# Designing a minibinder for a universal stress protein

The target is a universal stress protein from Rhodocyclales, or possibly one domain of it.

Target sequence: MNMPLLQHSERDADGRLVGLVFASGTQSPAATENSWLLAVDGSDHAWRAAAAVIRLAEAAGTEVAVQLINIQPWLAREAAENGLAQRALADTEAVRELFAKAGRACCLHVVMGEAADCILNAIGRLQPQGVVLGRRGLNAAQSLLLGSVTDKVLQQSPVPVLVVP

Starting minibinder: GLRARFRREPQPDGRTVLRAIFVEGDETLVLPMESSDLALLDRLEGQFREVARRSRTIAEALAAYRRIVAAQ

Backbone model:
Amino acid sequence: MNMPLLQHSERDADGRLVGLVFASGTQSPAATENSWLLAVDGSDHAWRAAAAVIRLAEAAGTEVAVQLINIQPWLAREAAENGLAQRALADTEAVRELFAKAGRACCLHVVMGEAADCILNAIGRLQPQGVVLGRRGLNAAQSLLLGSVTDKVLQQSPVPVLVVP
Amino acid sequence: GLRARFRREPQPDGRTVLRAIFVEGDETLVLPMESSDLALLDRLEGQFREVARRSRTIAEALAAYRRIVAAQ
Repeated sequence: MNMPLLQHSERDADGRLVGLVFASGTQSPAATENSWLLAVDGSDHAWRAAAAVIRLAEAAGTEVAVQLINIQPWLAREAAENGLAQRALADTEAVRELFAKAGRACCLHVVMGEAADCILNAIGRLQPQGVVLGRRGLNAAQSLLLGSVTDKVLQQSPVPVLVVP
Repeated sequence: GLRARFRREPQPDGRTVLRAIFVEGDETLVLPMESSDLALLDRLEGQFREVARRSRTIAEALAAYRRIVAAQ
């Protein structure tokens, strides 16, 4: 099992940790414009979504870069400093292993906030060629609105969306 | 088979989003296309109705989307 390398940390104006970026291996993945964005929360739905991305890449016969996004709830300053990375790595471990076994590099983006907004923001920033969501289970931060996360992303995404059961 | 539905949603800025919705088993692929040119959207919808008839998988529909959109 390969441990991902911390590439960047993001801090706000007050110095609070608000995000992390990890990459597998020693180099960053290819440019994000030809990548898929995959939301991962540690659920079986997220694992099946990852398997679907691999299946799509194999069917296309092309190398596809994968950007993982793990969304945590807003954590207090100390909780984020001490635990944001640990939470994200635990949530994504099974998916990261699946990509490693498939021989595919991935980049993990750890953010805090509302799930649909974080996903849509990541689409704008990373310009992926598509995004993969589970029908349910995308909610480290929003258990009450699981269907509404996918629905909001479907309504607003400027790129293809694959929804996996 | 690859079932398809098509929806349009006018936007406040005068553009329209056409969404081609393809279903294979329990998986759903939603393909957005946005333009202010309604004739273009009509042609794209026709092309994606043909994609639905010819495709057996979501992967084939996605590949067609990439080619068709790149040509615009």

The structures and binding effects described here may be plausible, but all are computed predictions rather than measurements.

## The binder's third strand and its flanks

The first step puts tryptophan in place of the binder's Thr28 and methionine in place of Leu29, and predicted affinity is lower. Both lie on strand 3, which pairs with a target strand. Trp28 keeps the backbone hydrogen bonding to target Val163 and adds packing against it, while Met29 reaches target Trp36 as well as Leu162. These richer contacts do not explain the loss, and the starting design remains the current lead.

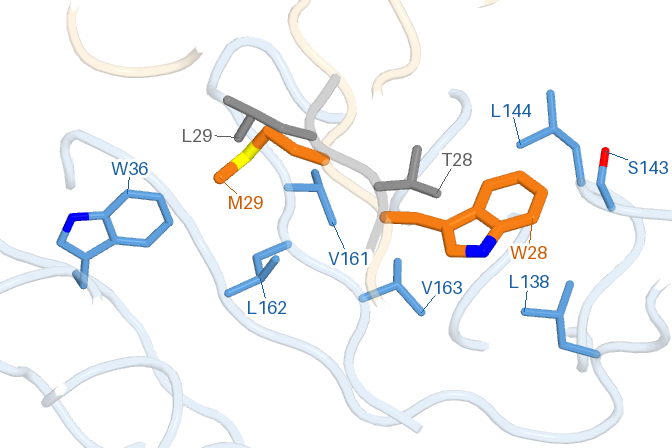
Tryptophan in place of Thr28 and methionine in place of Leu29 near target Trp36, Leu162 and Val163, with old side chains gray, new ones orange and target residues blue. In every panel, a dashed line is a polar contact in that particular model; the text counts only contacts that most of the models share.

Glutamate in place of Arg19, on strand 2, and leucine in place of Arg66, on helix 2, leave predicted binding about the same. Arg19 hydrogen bonds to the backbone of target Leu154 and Gln155, and Arg66 to target Gln129; their replacements only graze Leu154 and Gln129. Those bonds may be worth little, as exposed polar contacts often are. The current lead stays.

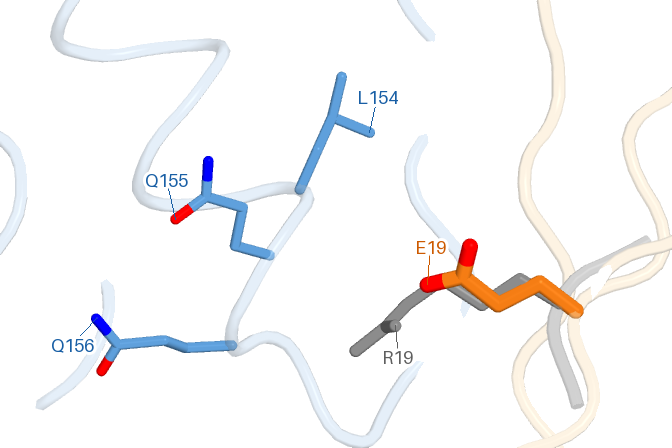
Glutamate in place of Arg19, beside target Leu154, Gln155 and Gln156.

Proline in place of Asp26 with lysine in place of Leu62 is expected to reduce affinity sharply. In the current lead, the loop residue Asp26 rests on target Pro165, and Leu62 of helix 2 lies against target Trp36 and Pro160. The variant has no reliable placement on the target. Proline may distort the approach to strand 3, or lysine may bury a charge against nonpolar rings.

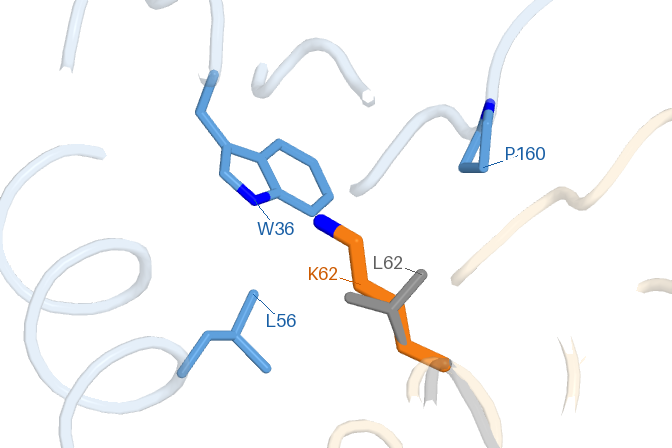
Lysine in place of Leu62 near target Trp36, Leu56 and Pro160, with the variant overlaid on the earlier pose.

With arginine in place of Glu27 and isoleucine in place of Val30, the design is a poorer predicted binder. Glu27 forms a salt bridge with target Arg55, so the mutation turns an attraction into two neighbouring positive charges. Ile30 preserves valine's packing on target Leu154 and its backbone pairing with Val161. The charge reversal is the likelier cause, though it is not tested alone.

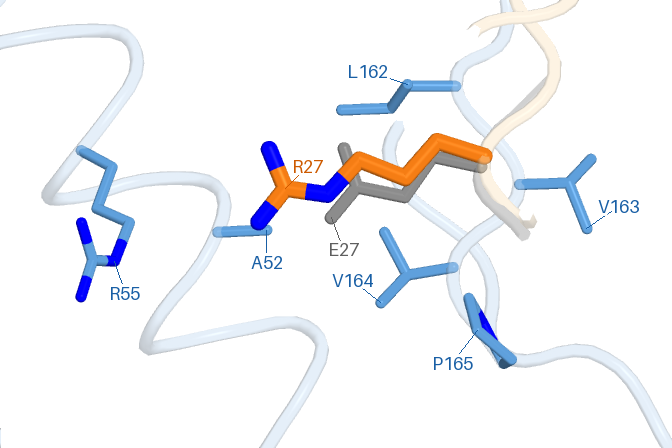
Arginine in place of Glu27, with target Arg55 and the stretch from Leu162 to Pro165.

Next come glycine in place of Leu29 and aspartate in place of Leu31, which are predicted to impair binding severely. The leucines cover target Leu162 and Pro160 respectively, and without them no trustworthy complex emerges. Glycine removes a side chain and favors strands poorly, while aspartate brings charge to a nonpolar surface, so either could be responsible. The starting design is still the current lead.

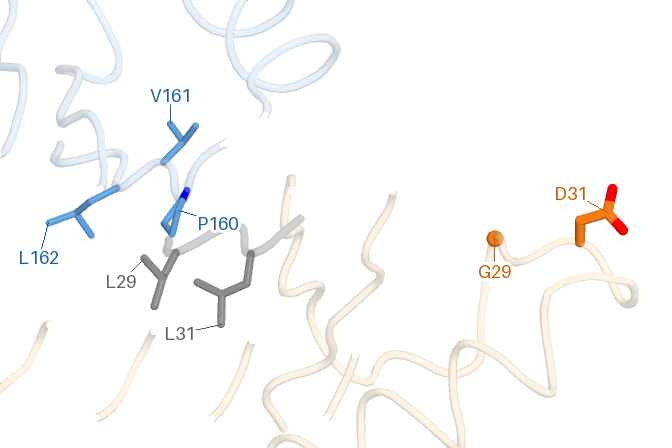
Glycine in place of Leu29 and aspartate in place of Leu31 by target Pro160, Val161 and Leu162, with the variant superposed on the earlier pose.

## Along the target loop from Ser157 to Pro160

Tyrosine in place of Glu34, together with glutamate in place of Ala63, is expected to enhance affinity. Neither original residue holds a consistent contact with the target. Tyr34, on strand 3, now hydrogen bonds to the backbone of target Ser157, while Glu63 on helix 2 remains unengaged. The tyrosine's reach plausibly extends the interface, although an indirect contribution from Glu63 cannot be excluded. Both mutations carry forward in what becomes the current lead.

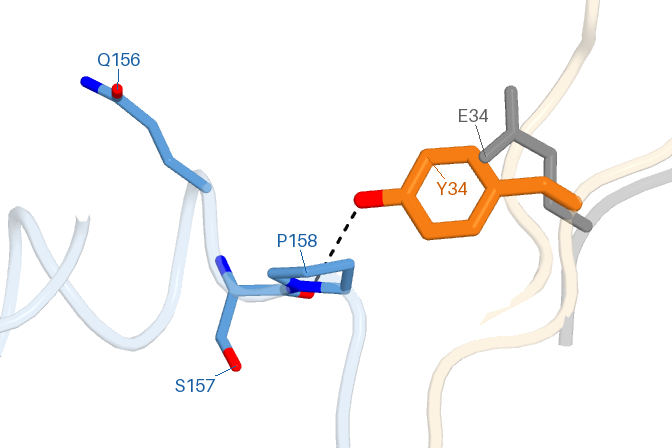
Tyrosine in place of Glu34, beside target Gln156, Ser157 and Pro158.

Predicted affinity is lower with tyrosine in place of Pro32 and aspartate in place of Ile58. Pro32 nestles against target Pro158, Val159 and Pro160, and Ile58 of helix 2 meets target Leu162. The variant docks differently: Tyr32 packs against target Leu154 and Val163 and pairs with the Val163 backbone, while Asp58 touches target Ala51 and forms a salt bridge with Arg55. The original nonpolar pair may help set the strand's alignment, and the new contacts apparently do not make up for its loss.

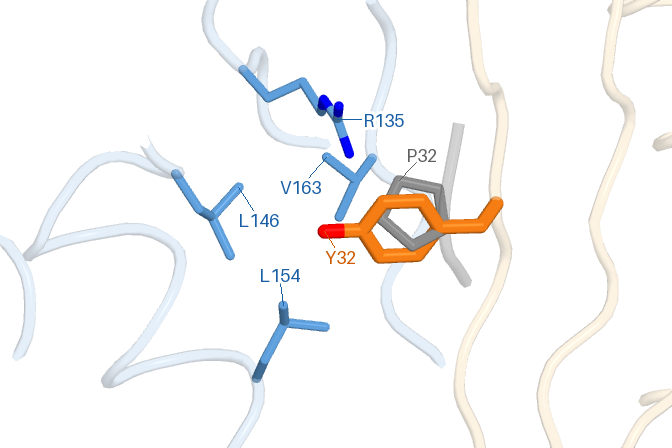
Tyrosine in place of Pro32 among target Arg135, Leu146, Leu154 and Val163, with the old binder overlaid on the new pose.

Lysine in place of both Leu29 and Tyr34 is predicted to diminish binding greatly. Leu29 normally covers target Leu162 and Tyr34 bonds to the target Ser157 backbone, but this variant yields no dependable pose. As with the earlier glycine, the loss coincides with removing a nonpolar side chain from position 29, though the mutation at 34 may share the blame.

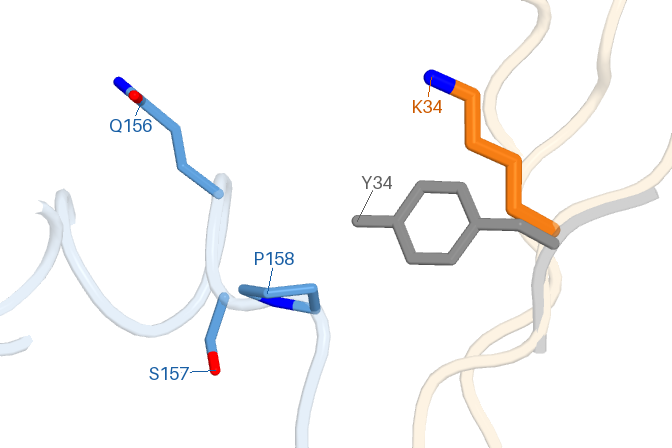
Lysine in place of Tyr34 near target Gln156, Ser157 and Pro158, with the variant laid over the earlier pose.

Isoleucine in place of Glu27 and arginine in place of Leu31 make a much poorer predicted binder. Ile27 trades the salt bridge with target Arg55 for packing on Leu162. Arg31 still lies against target Pro160, but the binder's Pro32 and Leu62 lose their packing there, and Arg19 no longer packs on target Gln155. A long, charged side chain may unsettle the cluster around Pro160, compounding the lost salt bridge. The current lead is unchanged.

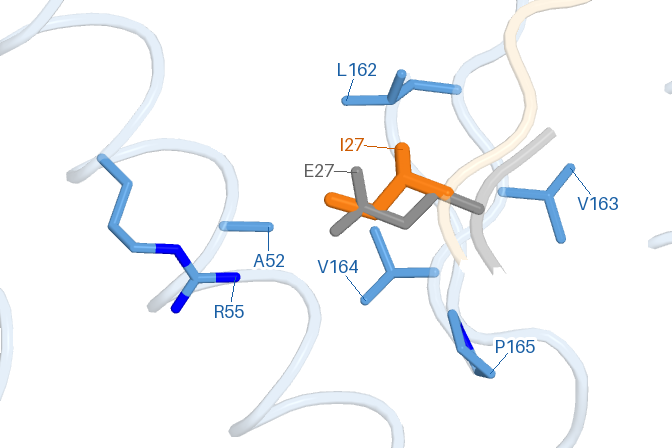
Isoleucine in place of Glu27, near target Arg55, Leu162 and Pro165.

## The surface around target Trp36 and Pro160, and the paired strand

Phenylalanine in place of both Leu31 and Leu62 is predicted to improve binding. Phe31 keeps the contact with target Pro160, and Phe62 retains target Trp36 and Pro160 while also reaching Gln129. Aromatic faces pack well against proline and tryptophan rings, so fuller coverage of this patch is a reasonable explanation, though neither mutation can be credited alone. Both join Tyr34 and Glu63 in the current lead.

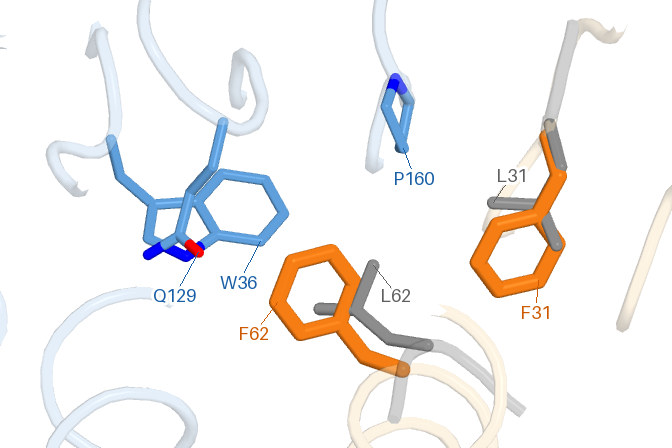
Phenylalanine in place of Leu31 and Leu62, around target Trp36, Gln129 and Pro160.

The following step, isoleucine in place of Arg19 and glutamate in place of Asp26, is expected to reduce affinity. Ile19 gives up arginine's packing and hydrogen bond at target Gln155, and the binder's Pro32 loses its packing on target Pro160. Glu26 behaves as Asp26 does in the current lead, resting on target Pro165 and bonding through its backbone to Arg135. Since glutamate at 19 is tolerated earlier, losing arginine is an incomplete explanation, and the cause remains uncertain.

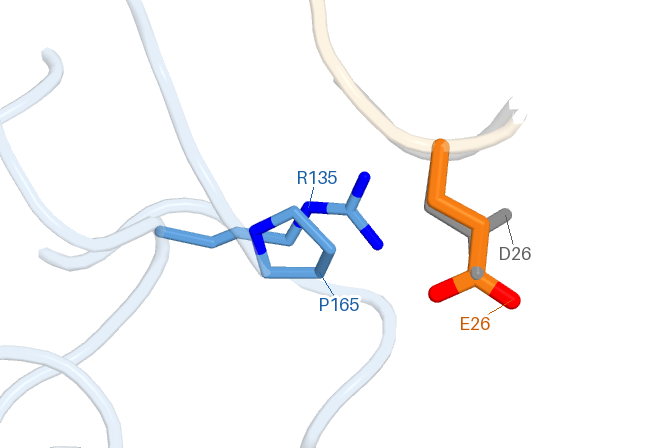
Glutamate in place of Asp26, with target Arg135 and Pro165.

With alanine in place of both Glu27 and Val30, predicted affinity is far lower. Ala27 cannot bridge to target Arg55 and only brushes Val163 and Pro165. Ala30 keeps its backbone pairing with target Val161 but no longer covers Leu154, and the binder's Tyr34 loses its bond to target Ser157. Backbone pairing seems to need the support of the side chains along it.

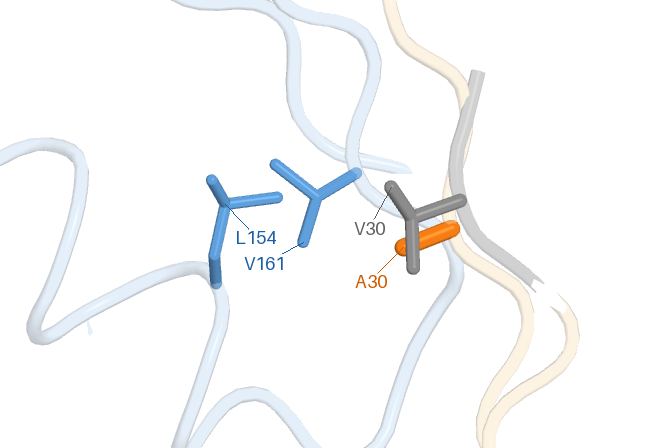
Alanine in place of Val30, near target Leu154 and Val161.

Arginine in place of Thr28 with asparagine in place of Phe62 has little effect on predicted affinity. Arg28 maintains the backbone pairing with target Val163. Asn62 leaves target Pro160 but still packs on Trp36 and hydrogen bonds to Gln129. Meanwhile the binder's Leu29 picks up target Pro160 and Val161, and Asp26 loses its bond to target Arg135. These exchanges may balance, suggesting that position 62 need not be aromatic. The current lead is retained.

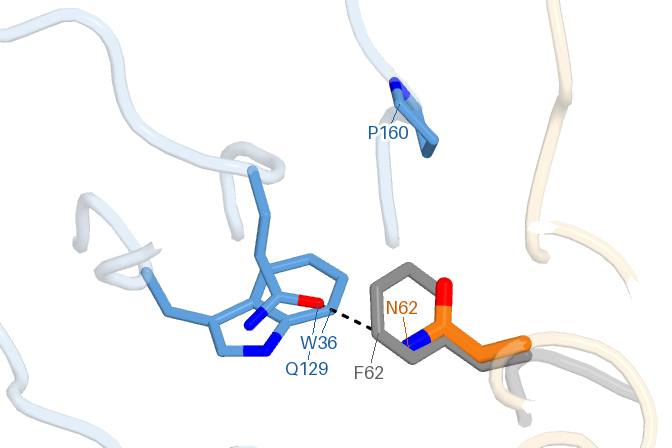
Asparagine in place of Phe62, among target Trp36, Gln129 and Pro160.

## Helix 2 and the target's Arg55 helix

Arginine in place of Tyr65 and phenylalanine in place of Arg66 are predicted to impair binding substantially. Arg65 keeps tyrosine's contact with target Pro160 and adds a hydrogen bond to the backbone of target Gln129. Phe66 packs on Gln129, which Arg66 only skims in the current lead. The contacts do not account for so large a drop, although exchanging a ring for a charge beside Pro160 could be costly.

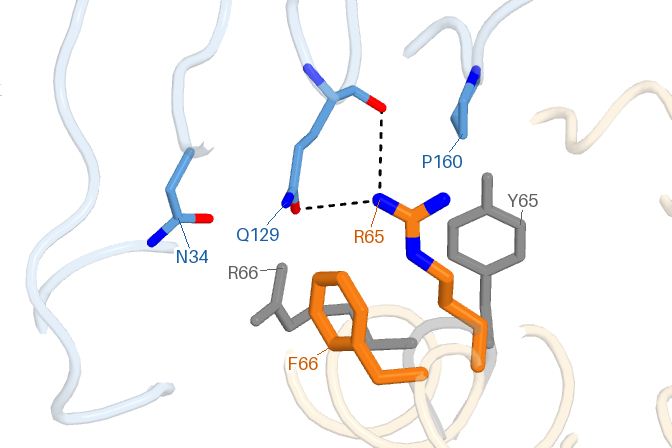
Arginine in place of Tyr65 and phenylalanine in place of Arg66, near target Asn34, Gln129 and Pro160.

Tyrosine in place of Glu27, combined with leucine in place of Phe62, gives a poorer predicted binder. Tyr27 hydrogen bonds to target Arg55 and packs on Val164 and Pro165, but offers no negative charge. Leu62 keeps target Trp36 and touches Leu56, while losing Gln129 and Pro160. A neutral hydrogen bond may be a weak substitute for the salt bridge, though undoing the phenylalanine may also contribute.

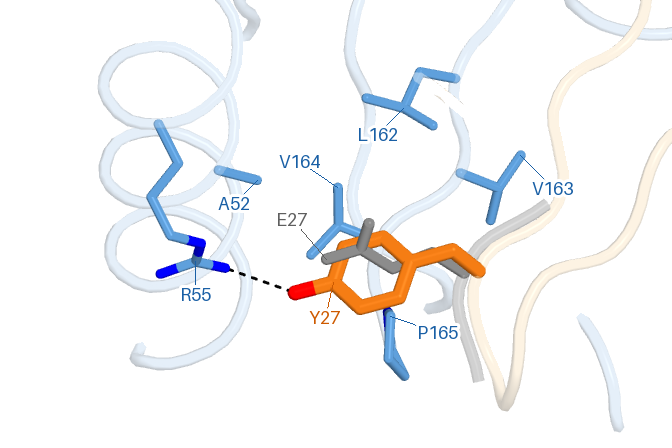
Tyrosine in place of Glu27, beside target Arg55, Val164 and Pro165.

Predicted binding is essentially unchanged by tryptophan in place of the binder's Ala59 and asparagine in place of Arg66. Trp59 settles against target Leu56 and Ala60, on a helix that the alanine scarcely reaches, and Asn66 stays as marginal to target Gln129 as arginine is. The binder's Leu29 gains target Pro160, but Ile58 loses target Leu162, so new packing may simply displace old. The current lead stands.

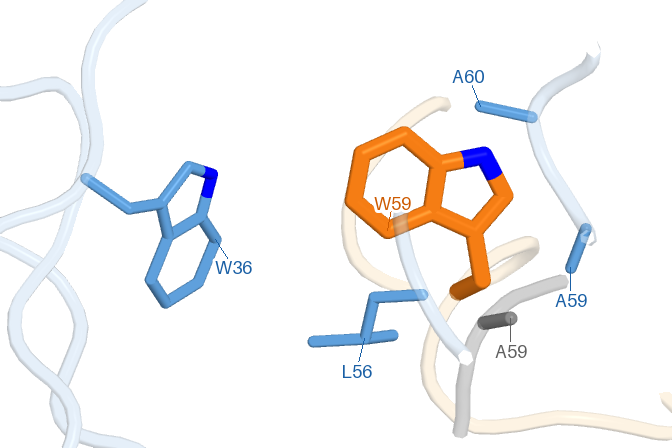
Tryptophan in place of the binder's Ala59, facing target Trp36, Leu56, Ala59 and Ala60.

## The whole interface

The best design overall carries Phe31, Tyr34, Phe62 and Glu63. Its predicted affinity is far higher than that of the starting design, and its interface is modelled with confidence.

Final minibinder: GLRARFRREPQPDGRTVLRAIFVEGDETLVFPMYSSDLALLDRLEGQFREVARRSRTIAEAFEAYRRIVAAQ

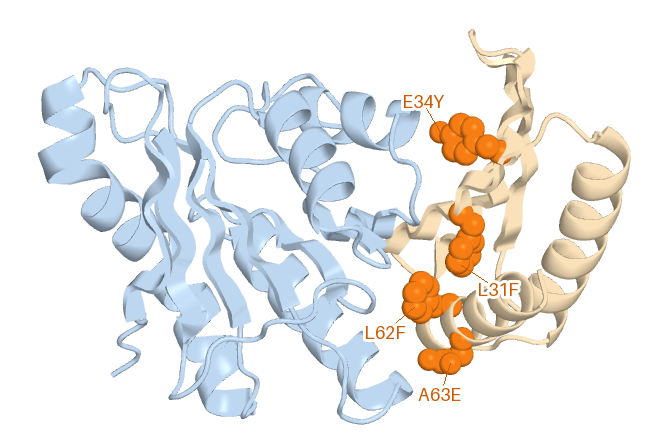
The final complex, with the target pale blue, the binder pale orange and side chains that differ from the start as orange spheres.

The predictions favor a binder strand that pairs with target Val161 and Val163 through the backbones of positions 30 and 28, supported by nonpolar side chains. Leu29 and Ile58 cover target Leu162, Val30 covers Leu154, and Pro32 fits the loop from Pro158 to Pro160. Around target Pro160 and Trp36, the favored arrangement is aromatic, with Phe31, Phe62 and Tyr65, although asparagine at 62 is tolerated alongside Arg28.

Among polar contacts, the predictions favor an acid at 27 opposite target Arg55, since every variant lacking it is a poorer predicted binder, and a tyrosine at 34 reaching the target Ser157 backbone. Positions 19 and 66 accept some replacements but not every combination tried.

The predictions disfavor charge at binder positions 29, 31, 58 and 65, lysine at 62, proline at 26, very small residues at 29 or 30, and positive charge facing target Arg55. Extra contacts alone do not ensure higher predicted affinity, and because every mutation here comes with a partner, each single-position preference remains an inference.